Designing a minibinder against a Flavobacteriales glycosyltransferase

An aspartate sits on a loop beside a largely nonpolar patch of helix and strand in the target, a glycosyltransferase (possibly a single domain of it) from a Flavobacteriales bacterium. All structures and binding outcomes here are computed, not measured.

Target sequence: MYFISHRGNINGPLPEKENNPDNIKDVLKTYDVEIDVWFSNSEWYLGHDEPQYKIDFDFLLHPKLWLHAKDLVTLTELLKYSKHLHIFSHISDPVILTSRGIPWVYPGYPINNYTICVMPERTNNYNEDQLKNCLGICSDYIKDYYSKFR

Starting binder, 93 residues: MDEFLEIVREKMKDKDPKKTEDSVEATYKNKNGEASLSVVIAGGFVYILLKFQGFIALFSQANLKKGNAKDQVEFKVSYNLQVFDALKKLLLQ

The predicted pose of the binder on its target:
């Protein structure tokens, strides 16, 4: 089962640490991590609403990273390396597929043993049996889910 | 149903797509690789799958029973075409 930290959060949202490369490196010791990626001015960055933290491309090669491309330029640049990266993009869909065909399901929509359940803490639609049956969970509170379902 | 299929066919006509009663698919392939945009109408939904080099680039869907379905289909097909064109440019490099 995948346990995916949302932006490097483990025990609730910490906006000042979200997408921070040093924090992500620490979190990767235990969890998979979803990060927000930008390609801007021929440089790579992490950040939710805009480029915040400059990184080297090699940072993105970690096998436990789930790479959220934040715009068209970033998506097309990352796709050049699809063989080595795990990539997805999202606009408004309740369910998307990652570059590896994994369903990434936003809160409140139907889940099953093939899907990543995204931030289940934002809804009351799921019971424990549904959550433990998923392929994985992505959460700001991933420490709790890891302790419960590992 | 027929109105949503007509929207998709019109949006994709310049790509010389393969068409069925329920689907439209455009493919671009050269020596550097392949990109495809597939649109399927099934079960009250439009499903849009964009692939590049055998990997999924983008997946979108629209519920045709929603009041904003026409706007959603038009927006999502147009955005996926924009990505498809960008992917074609990568194959031309």

That aspartate is Asp93. The binder meets the site with its fourth and fifth strands and its second helix. Every mutation is in the binder, and each variant is compared with the parent sequence, the best design up to that point.

Q: What does F55D/L90F, in the fifth strand and second helix, do?

A: Predicted binding is greatly reduced. In the parent, Phe55 rests against target Ser82, Lys83 and Ser99, and Leu90 against target Lys80. The variant has no reliable modelled position. Trading a ring for a charge may be costly, but the two mutations cannot be separated.

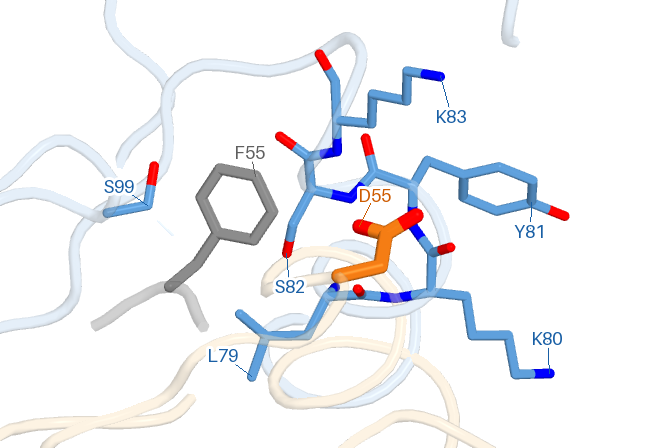
F55D overlaid on the parent's pose near target Ser82, Lys83 and Ser99, with the old side chain gray, the new one orange and target residues blue. Here and below, any dashes link polar atoms that lie close in one sampled model; only those that persist from model to model count as bonds in the text.

Q: How does L49P/L87F, in the fourth strand and second helix, fare?

A: The modelled interface deteriorates sharply. Leu49 only grazes target Leu97, as Leu87 does target Leu79, yet the variant cannot be placed with confidence. Proline may disrupt the strand, or phenylalanine may crowd the interface.

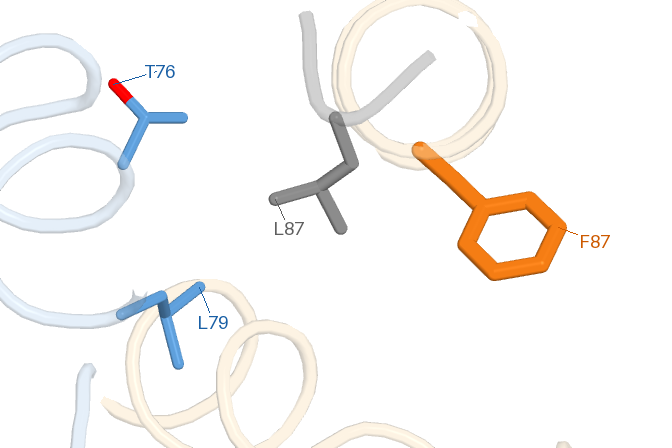
L87F overlaid on the parent's pose, with target Thr76 and Leu79.

Q: What happens with F52V, in the fourth strand?

A: It is predicted to impair binding. Phe52 packs against target Leu79, which the shorter valine hardly reaches. Both side chains are nonpolar, so lost reach is the likely cause.

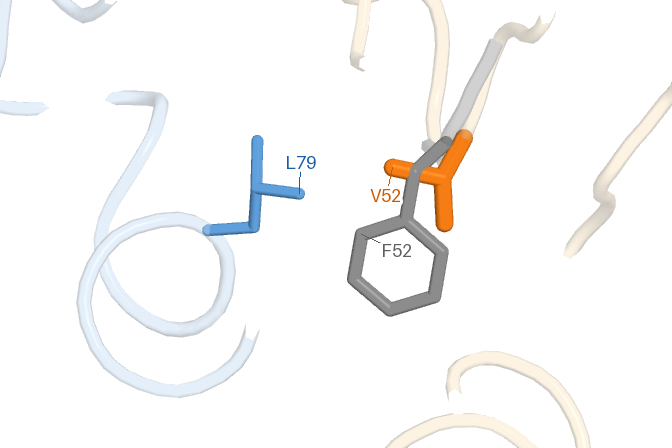
F52V with target Leu79.

Q: What is the effect of A57P, in the fifth strand?

A: Predicted binding falls steeply. Ala57 lies against target Leu79, whereas the proline variant finds no dependable pose. Proline lacks a backbone NH and restricts the chain's shape, so it probably distorts this strand.

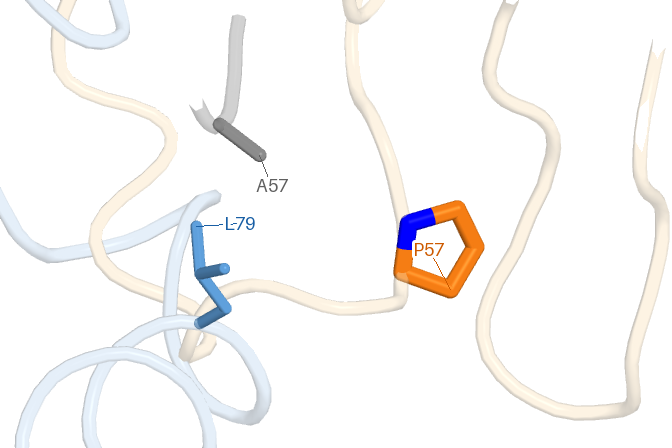
A57P overlaid on the parent's pose, with target Leu79.

Q: How does L58K/Q72F, in the fifth strand and second helix, compare?

A: The pair is predicted to be very harmful. Leu58 just brushes target Ser89, and Gln72 has no lasting target contact, but the variant's placement is uncertain. A charge near target Ile96 and Leu97 could be unfavorable, though neither mutation is tested alone.

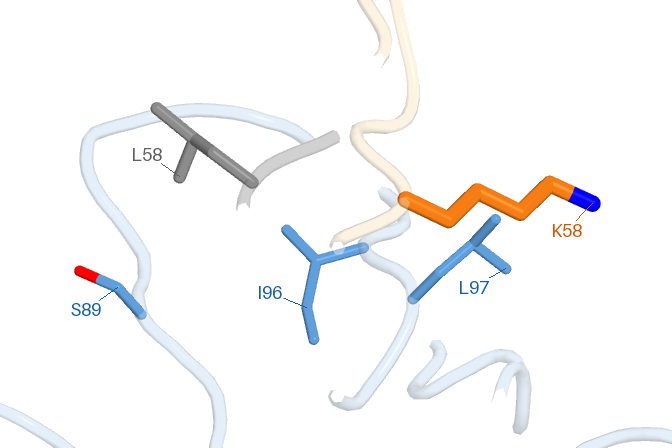
L58K overlaid on the parent's pose, with target Ser89, Ile96 and Leu97.

Q: What follows from I56V/L87F, in the fifth strand and second helix?

A: Predicted binding is strongly reduced. Ile56 packs against target Leu97 and Ser99 and shares a backbone-to-backbone hydrogen bond with Ser99. No trustworthy complex emerges for the variant. Valine offers one carbon less for packing, but the added bulk beside target Leu79 at position 87 could equally be responsible.

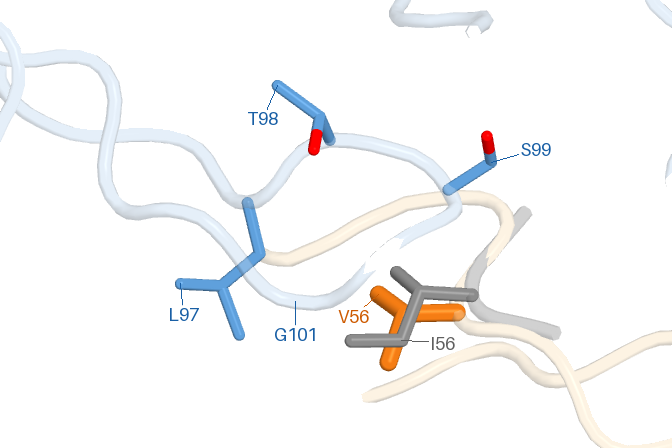
I56V overlaid on the parent's pose, with target Leu97, Thr98 and Ser99.

Q: What does S60Y/L87Y do in those same two structural elements?

A: The modelled interface deteriorates severely. Ser60 and Leu87 make only glancing contact with target Asp93 and Leu79, respectively, and the variant has no settled pose. Every variant with a ring at position 87 does poorly, suggesting limited room, although each carries a second mutation.

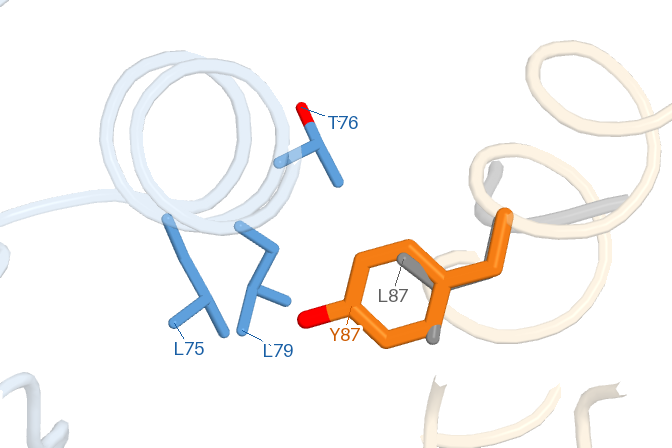
L87Y overlaid on the parent's pose, with target Leu75, Thr76 and Leu79.

Q: How does K76N, in the second helix, fare?

A: It is predicted to impair binding greatly. Lys76 forms a salt bridge with target Asp93. Asparagine is shorter and neutral, and with it the binder cannot be docked reliably, which suggests that the charge pair helps anchor the complex.

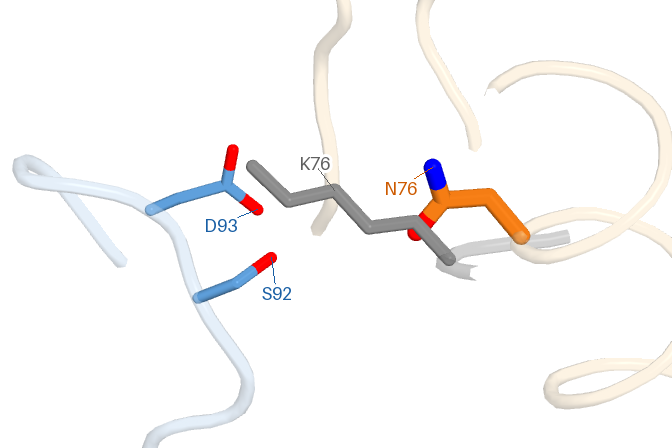
K76N with target Ser92 and Asp93.

Q: What happens with F55N, in the fifth strand?

A: Predicted binding is essentially unchanged. The ring's packing against target Ser82, Lys83 and Ser99 gives way to a hydrogen bond from Asn55 to Ser82, which plausibly compensates. The loss with F55D/L90F is therefore unlikely to come from removing the ring alone. Asn55 is not carried forward.

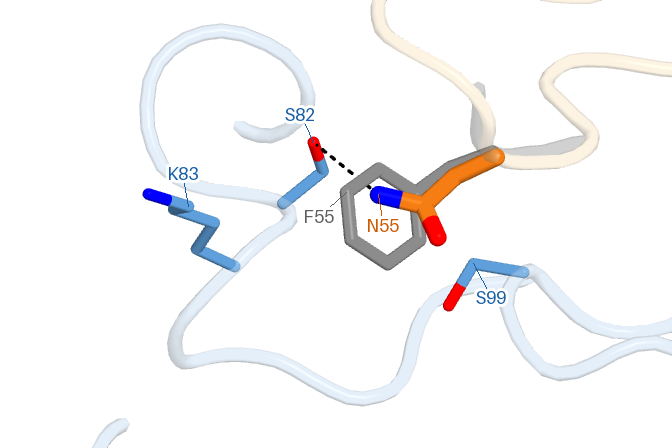
F55N with target Ser82, Lys83 and Ser99.

Q: What is the effect of K76E, in the second helix?

A: A large drop in binding is predicted. Glutamate replaces the salt bridge partner of target Asp93 with a like charge, and no credible pose remains. Repulsion may contribute, but neutral asparagine also does badly, so losing the lysine may be enough.

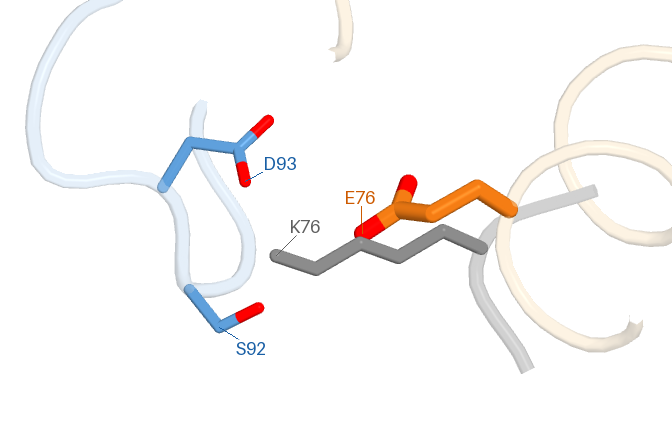
K76E with target Ser92 and Asp93.

Q: How does Q61E, in the fifth strand, compare?

A: This mutation is predicted to be highly harmful. Gln61 makes a backbone hydrogen bond to target Asp93 and leans on target Pro94, while the variant's position is unresolved. Glutamate has nearly the same shape as glutamine, so its negative charge next to Asp93 is the likely problem.

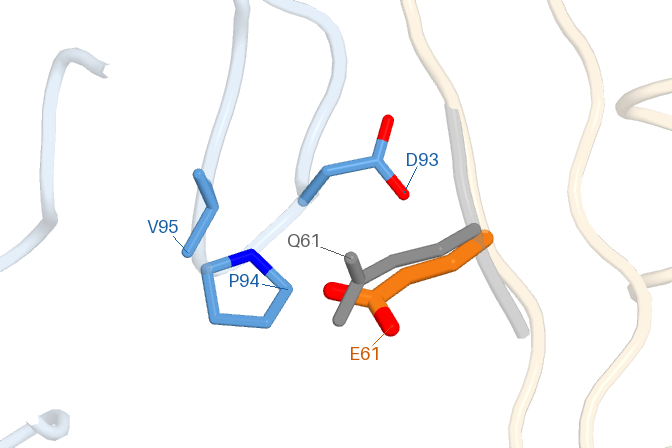
Q61E with target Asp93, Pro94 and Val95.

Q: What does L90Y, in the second helix, do?

A: Predicted binding is improved. Tyr90 packs against target Lys80, just as Leu90 does, and its ring may offer that long side chain a broader surface. Phenylalanine here appears only alongside F55D, so the role of the hydroxyl is unknown. This variant becomes the parent sequence.

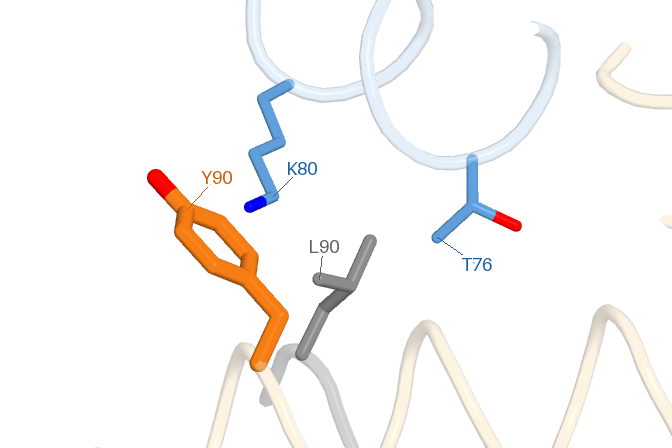
L90Y with target Thr76 and Lys80.

Q: What follows from N80W, in the second helix?

A: The modelled interface deteriorates greatly. Asn80 scarcely meets target Ile91, whereas Trp80 packs against both Ile91 and Leu75. Binder Ser60 and Gln72 gain hydrogen bonds to target Asp93 and Ser92, respectively, and binder Tyr79 reaches Leu75. However, binder Ile56 loses its packing on target Leu97, and Ala57 on Leu79. The bulky ring seems to shift the binder, buying new contacts at the expense of more valuable ones.

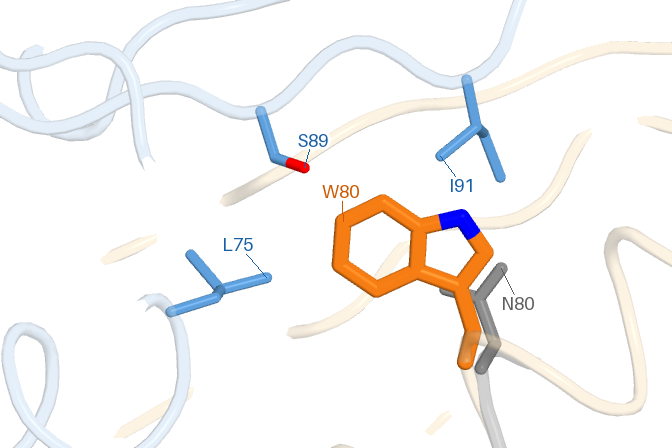
N80W with target Leu75, Ser89 and Ile91.

Q: How does I56L, in the fifth strand, fare?

A: Predicted binding is much reduced. Ile56 packs against target Leu97 and Ser99 and hydrogen bonds to the Ser99 backbone, but the leucine variant has no convincing pose. The two residues are isomers, so shape probably matters: isoleucine branches next to the backbone, which suits a strand. Valine shares that branching but is smaller, and its effect is entangled with L87F.

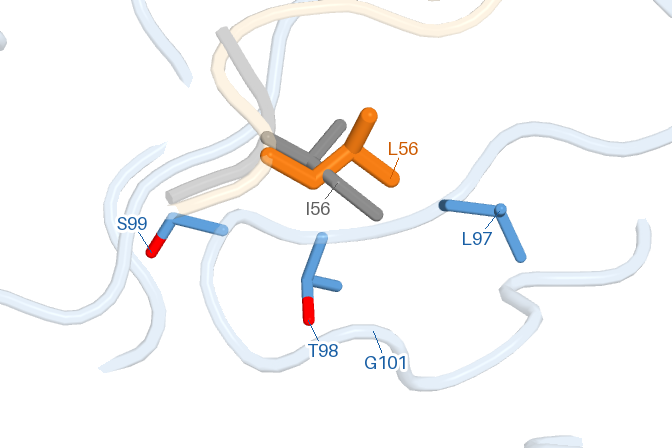
I56L with target Leu97, Thr98 and Ser99.

Q: What happens with K76T, in the second helix?

A: It is predicted to impair binding severely. In the current parent, Lys76 both pairs with target Asp93 and packs against target Ile91. Threonine loses the salt bridge and only skims Ile91. All three replacements here are consistent with a need for a long, positively charged side chain.

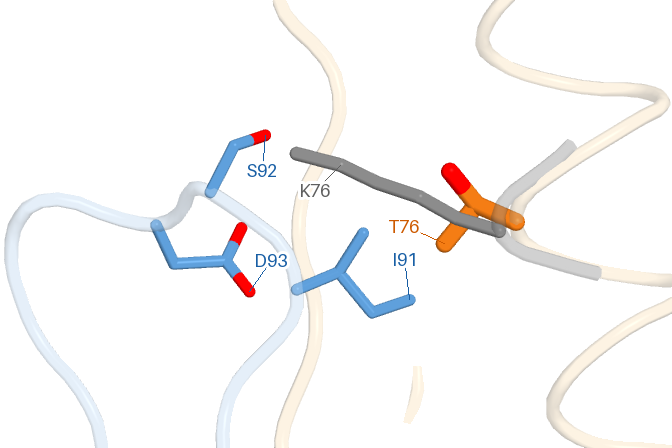
K76T with target Ile91, Ser92 and Asp93.

Q: What is the effect of K15Y/K51Q, in a loop and the fourth strand?

A: The pair is predicted to be helpful. Neither position holds a persistent target contact before or after, so the contacts do not explain the gain, and neither mutation can be credited alone. Both are carried forward.

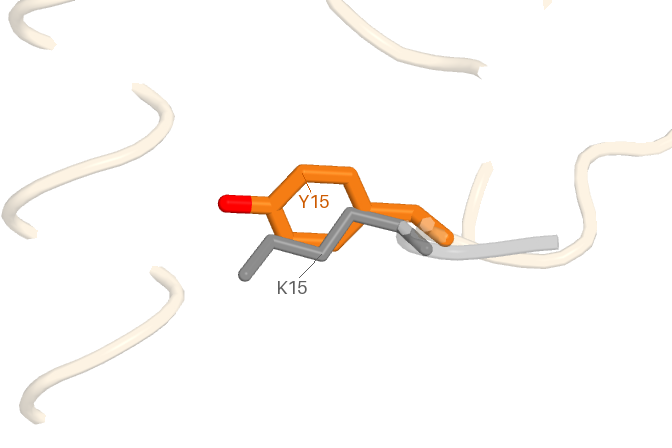
K15Y, with no target residue close enough to be drawn.

The best design overall carries K15Y/K51Q/L90Y. Its predicted binding is greatly improved over the start, and its interface is modelled with confidence.

Final sequence: MDEFLEIVREKMKDYDPKKTEDSVEATYKNKNGEASLSVVIAGGFVYILLQFQGFIALFSQANLKKGNAKDQVEFKVSYNLQVFDALKKYLLQ

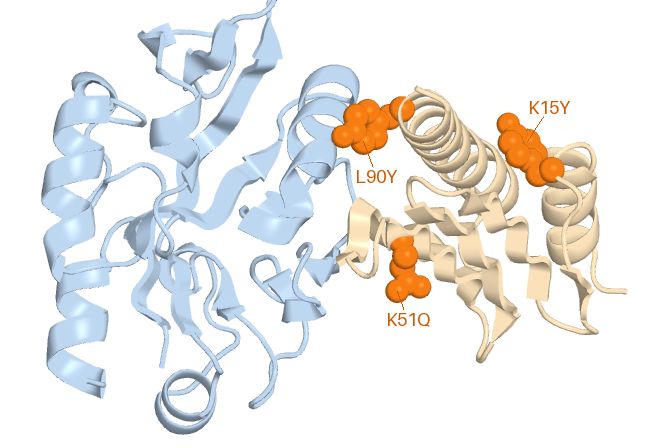
The final complex, with the target pale blue, the binder pale orange and the side chains that differ from the start as orange spheres.

Against this target, the predictions favor a binder that covers the nonpolar patch and complements Asp93. On the binder's strands, that means a large nonpolar side chain such as Phe52 reaching target Leu79, with Ala57 alongside, and Ile56 fitting against target Leu97 and Ser99 while its backbone bonds to Ser99. Binder Phe59 covers target Ile96 and Leu97, though it is never varied. Position 55 accepts either phenylalanine or asparagine.

Near target Asp93, the predictions favor a positive Lys76 and a neutral Gln61. Along the binder's helix, they prefer tyrosine to leucine at position 90, against target Lys80. In the final model, binder Tyr79, Gln82 and Val83 also meet target Leu72, Ala86 meets Thr76, and Leu87 meets Leu79.

The predictions disfavor proline in the contacting strands, negative charge beside Asp93, replacing Lys76, shrinking Phe52, reshaping Ile56 and placing tryptophan at position 80. Rings at position 87 are also suspect, although that evidence comes only from paired mutations.